Engineer: The binder covers a surface made of an exposed loop and nearby strands on an initiator NS1 family protein from Rhodopirellula sp. JC737.

The target sequence is: MPAEATDALRNGSAFELLSLDPSYLDAEQRPNDFHNWNTLGATPVSRDDRTKIAELLIASVPENPGAIAACFNPRHGIRVVHDNQQFDFVICFECLQIYWYIDDEKQPTILTSGSPLPAFNGILRGASIPLADPA

The starting 87-residue minibinder is: VEHYRLNKDEMIVVLEGVLERLPELANSPKGKKLARAVEKLKAEGTEEQLAAVADVIQELFQSPYRREFEEAFREAYEEFEARKARQ

How do they meet?

Analyst: Every structure and binding effect here is computed, not measured. Binder R5 and L6 lie beside the target's loop around I68, while the binder's fourth helix reaches target Y99, T109 and L111. Each trial is compared with the incumbent, the best design so far.

Engineer: What does R to Q at position 5 do?

Analyst: It is predicted to be neutral. Glutamine in this binder loop keeps arginine's contact with target L96 and its hydrogen bond to the E94 backbone, but loses the bond to F93. The positive charge seems dispensable.

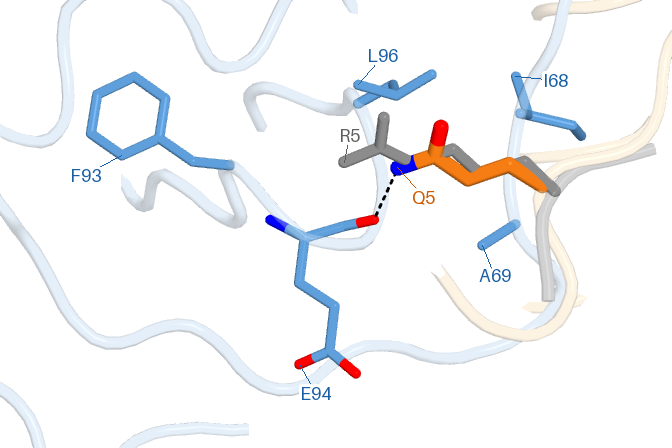
R to Q at position 5 near target F93, E94 and L96, with the old side chain gray, the new orange and target residues blue. The close-ups each come from a single predicted structure, whose polar contacts are dashed; a bond that most other predictions lack is treated as absent in the text.

Engineer: And R to K at position 5, M to L at 11 and A to Q at 51?

Analyst: That ranks far worse. The original residues touch target L96, I68 and L111, respectively. The variant cannot be placed reliably, and no single substitution can be blamed.

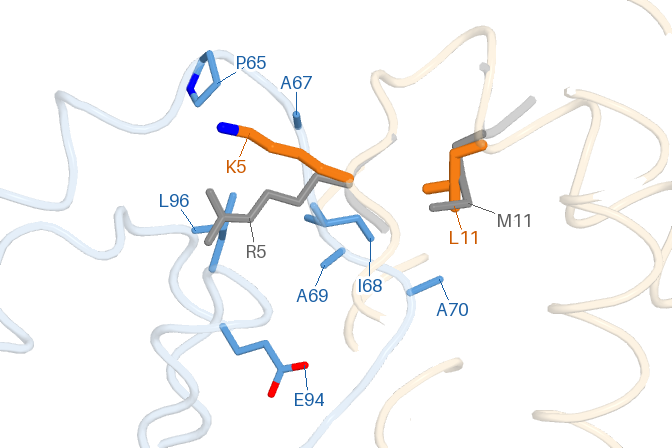
R to K at 5 and M to L at 11, near target I68 and L96.

Engineer: What about L to I at position 50?

Analyst: Predicted affinity is much lower. Leucine, in the fourth helix, nestles against target A67, I68 and L111; with isoleucine, the binding arrangement is uncertain. Both are hydrophobic, so branching nearer the backbone may spoil the fit.

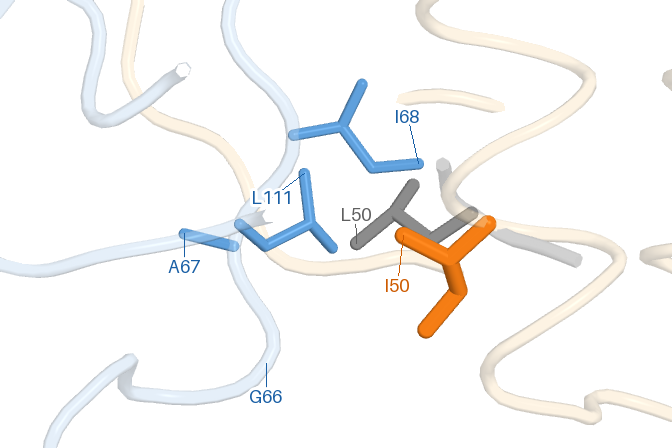
L to I at 50, near target A67, I68 and L111.

Engineer: Take M to L at position 11, E to V at 47 and R to K at 66.

Analyst: The ranking hardly moves. Leucine in the first helix preserves the contact with target I68, and valine, like glutamate, only grazes target L111. Lysine lets go of target Y24, while binder K8 gains a backbone hydrogen bond to target G66.

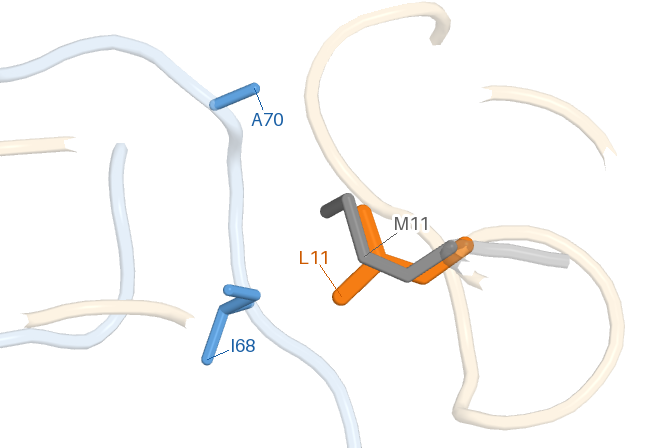
M to L at 11, near target I68 and A70.

Engineer: How does A to N at position 54 fare?

Analyst: The design is far less likely to bind, by the model. Alanine sits just within reach of target I68, Q97 and Y99. Asparagine yields no dependable complex, perhaps because a larger polar group is cramped there.

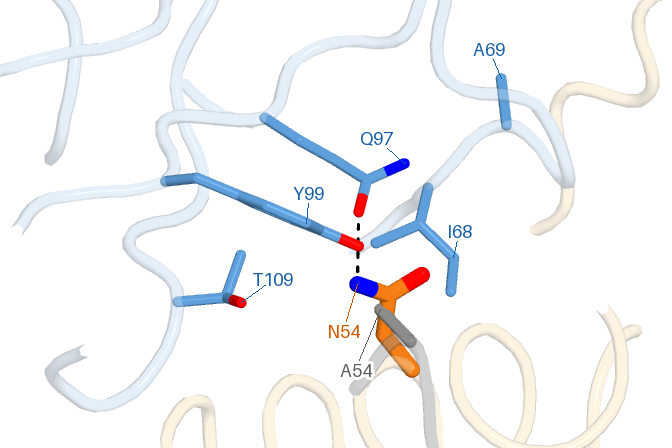
A to N at 54, near target I68, Q97 and Y99.

Engineer: Suppose we make A to V at position 51, F to L at 61 and R to K at 66.

Analyst: Predicted affinity is about unchanged. Valine reaches target T109 as well as L111, leucine keeps target C71 but leaves A70, and lysine loses target Y24. Binder V1, I57 and Q58 gain contacts, so gains and losses may cancel.

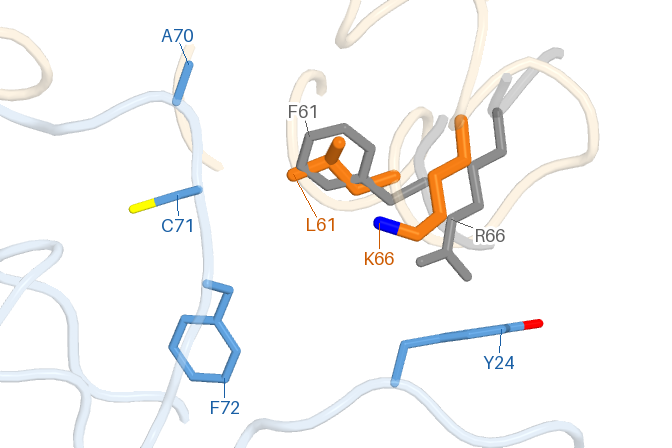
F to L at 61 and R to K at 66, near target Y24, A70 and C71.

Engineer: What happens with A to P at position 54?

Analyst: It ranks worse. Alanine lies close to target I68 and Y99, but the proline variant's placement is uncertain. Lacking a backbone amide hydrogen, proline may distort the fourth helix.

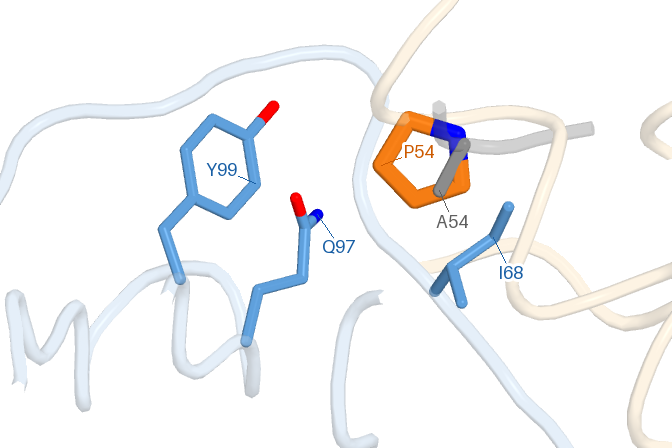
A to P at 54, near target I68, Q97 and Y99.

Engineer: And L to F at position 6?

Analyst: The predicted effect is neutral. Both residues hydrogen-bond to target I68 backbone to backbone, which plausibly explains the tolerance. Nearby, binder H3 gains target C71 and binder R5 loses its bond to target F93.

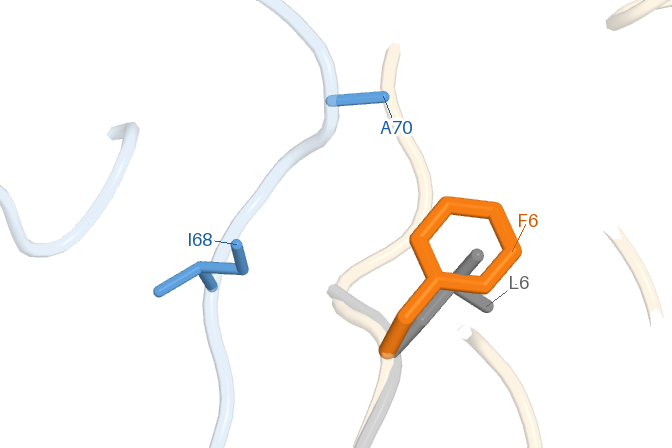
L to F at 6, near target I68 and A70.

Engineer: What does R to A at position 5 give?

Analyst: It ranks about level with the incumbent. Arginine's hydrogen bonds disappear, and alanine merely brushes target A67, I68, A69 and L96. Those bonds may matter little, or new contacts from binder H3 and I57 may compensate.

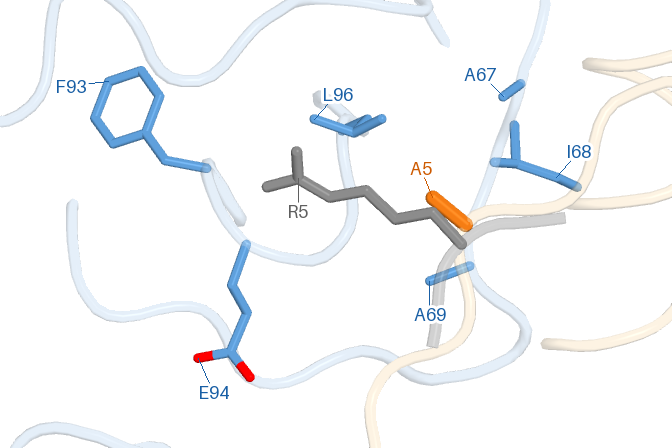
R to A at 5, near target I68, E94 and L96.

Engineer: Consider N to G at position 7, A to T at 51 and F to Y at 73.

Analyst: Together they are predicted to be deleterious. Position 7 still skims target G66 and A67, 51 still meets target L111, and 73 still meets target A70. Contacts even appear elsewhere, so they do not explain the decline.

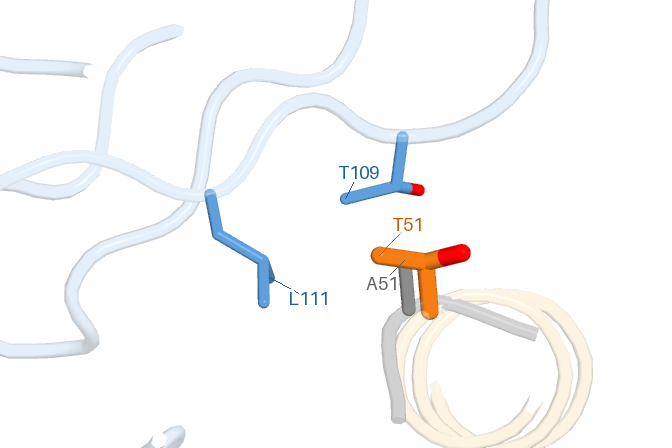
A to T at 51, near target T109 and L111.

Engineer: How about K to R at position 42 with Q to A at 58?

Analyst: The pair ranks better and becomes the incumbent. Position 42, in the third helix, has no lasting target contact either way, and alanine rests against target Y99 as glutamine does. A compact, helix-favoring residue may suit that ring, but neither substitution is isolated.

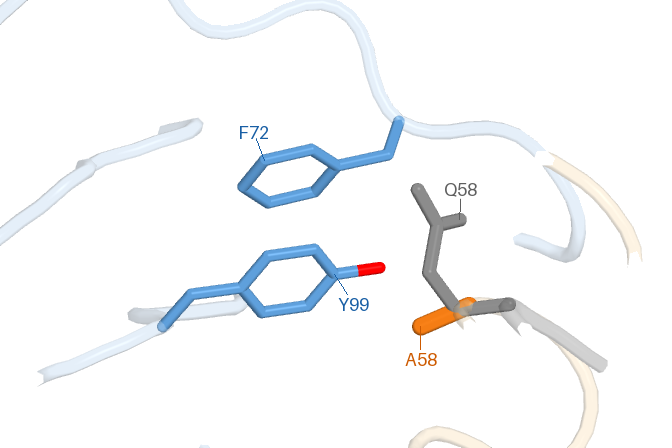
Q to A at 58, near target F72 and Y99.

Engineer: From there, E to I at position 47 and A to N at 51?

Analyst: Predicted affinity falls sharply. In the incumbent, glutamate lightly touches target N64 and L111, and alanine sits against L111. No trustworthy arrangement emerges for the variant, and either substitution could be responsible.

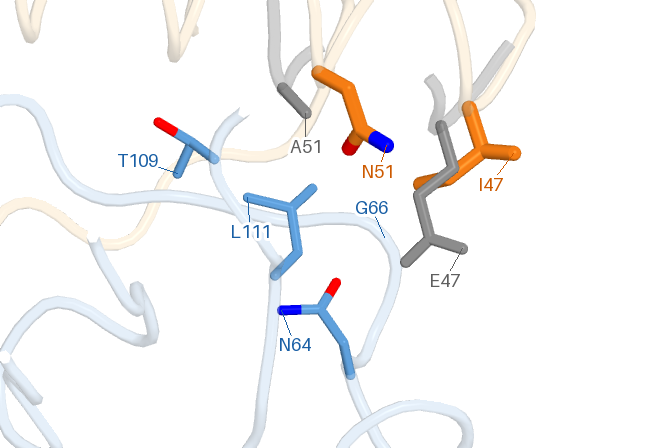
E to I at 47 and A to N at 51, near target N64 and L111.

Engineer: What does A to N at position 54 do in this incumbent?

Analyst: It again ranks far worse. Alanine now borders target T109 as well as I68, Q97 and Y99, and asparagine again leaves the complex uncertain. The repetition suggests little room here.

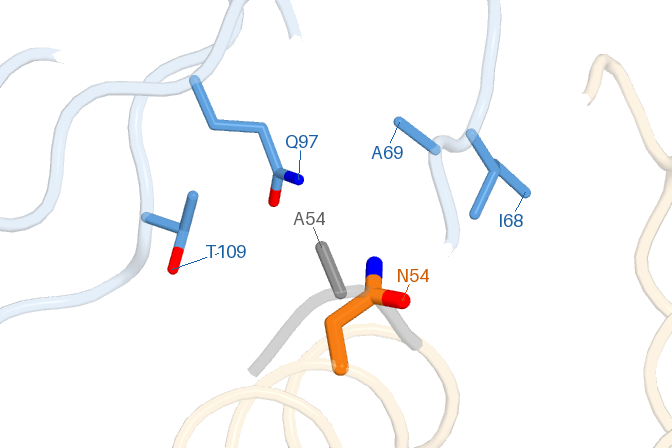
A to N at 54, near target I68, Q97 and T109.

Engineer: And R to K at position 5 with A to L at 51?

Analyst: The combination is predicted to be strongly deleterious. Lysine keeps target L96 but loses the bond to E94, while leucine still touches target L111. Although binder R66 gains a hydrogen bond, binder L50 loses target A67 and L111, and binder D55 no longer presses against target T109. Bulk at 51 may displace the helix, though lysine could contribute.

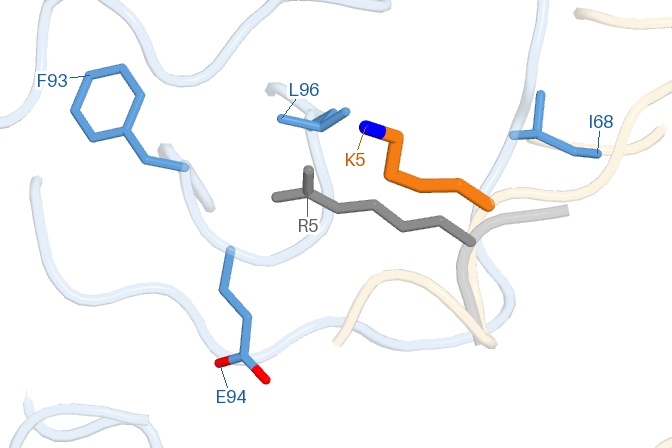
R to K at 5, near target E94 and L96.

Engineer: What about E to N at position 47?

Analyst: Predicted affinity is higher, and this becomes the incumbent. Asparagine settles against target L111, which glutamate only grazes, and binder R5 gains target I68. A shorter, uncharged side chain may sit more comfortably beside that leucine.

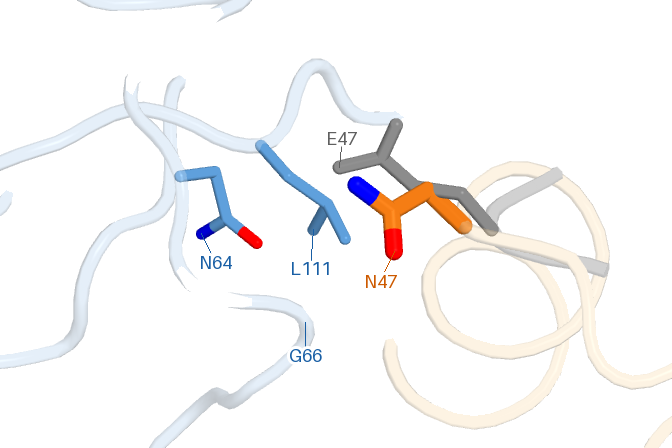
E to N at 47, near target N64, G66 and L111.

Engineer: How does H to L at position 3 compare?

Analyst: It ranks about the same, so the incumbent stays. This loop position trades target C71 for E94, and binder R5 loses target I68, with no evident net benefit.

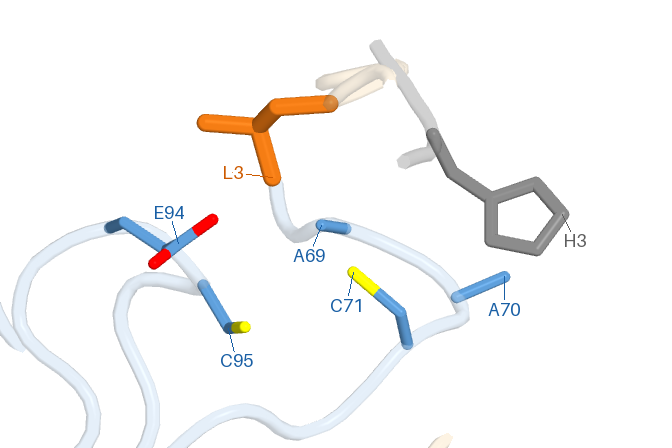
H to L at 3, near target C71 and E94.

Engineer: And R to I at position 5?

Analyst: The design is more likely to bind, by the model, and isoleucine is carried forward. It gives up the hydrogen bonds to target F93 and E94, keeps I68 and L96, and adds A69; binder I57 also gains target A70. This nonpolar patch seems to reward hydrophobic bulk that alanine cannot supply.

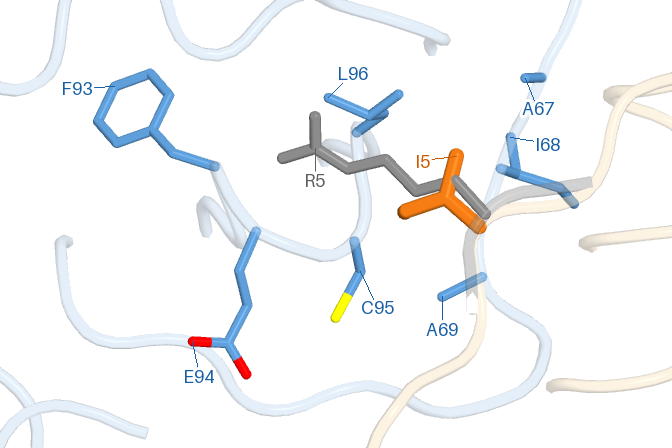
R to I at 5, near target I68, A69 and L96.

Engineer: What of F to L at position 61, Q to I at 62 and F to L at 73?

Analyst: The set is predicted to be beneficial and is kept. Binder L61 holds target C71 and exchanges A70 for F72, I62 reaches target Y24 where glutamine has no stable partner, and L73 retains target A70. Binder A54 closes on target T109, while binder H3 loses target C71 and E94. Nonpolar contact with the aromatic rings may help, but the credit cannot be divided.

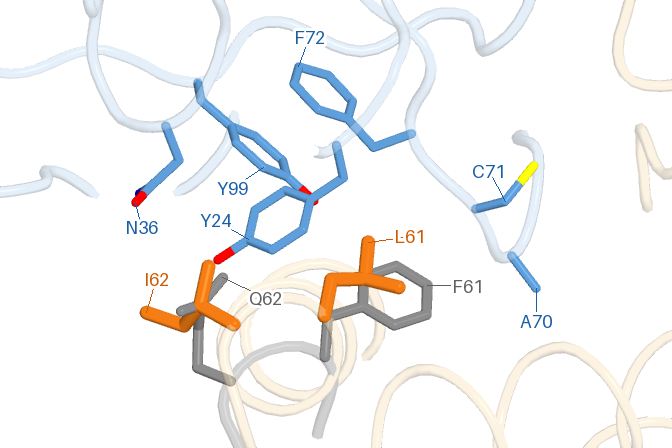
F to L at 61 and Q to I at 62, near target Y24, C71 and F72.

Engineer: Which design is best overall?

Analyst: That last one, which ranks far better than the start and has a confidently modelled interface. It carries I5, R42, N47, A58, L61, I62 and L73.

Its sequence is: VEHYILNKDEMIVVLEGVLERLPELANSPKGKKLARAVEKLRAEGTNEQLAAVADVIAELLISPYRREFEEALREAYEEFEARKARQ

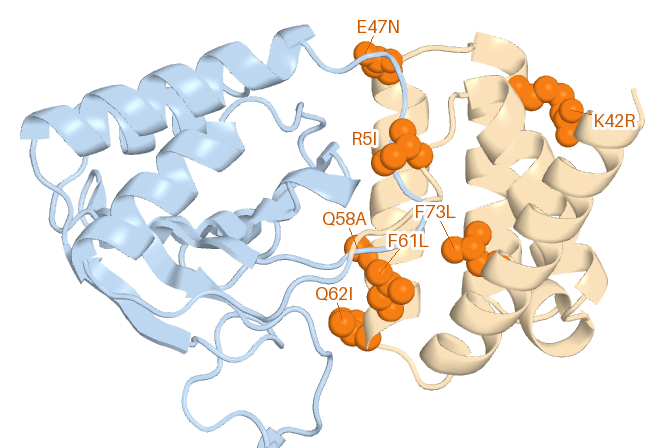
The final complex, with the target pale blue, the binder pale orange and side chains that differ from the start as orange spheres.

Engineer: So what does this target want from a binder?

Analyst: The predictions favor hydrophobic cover for its A67 to F72 loop, supplied by binder I5, M11, L50, I57, L61 and L73, with I62 against target Y24. They favor uncharged asparagine at binder 47 and alanine at 54, while alanine at 58 suits target Y99. Binder L6's backbone bond to target I68 persists, as do binder D55's salt bridge to target K106 and hydrogen bonding to T109, though D55 is never varied.

The predictions disfavor isoleucine at binder 50 and asparagine or proline at 54. Enlarging binder A51 also looks risky: only the combination containing valine holds level, although that position is never changed alone.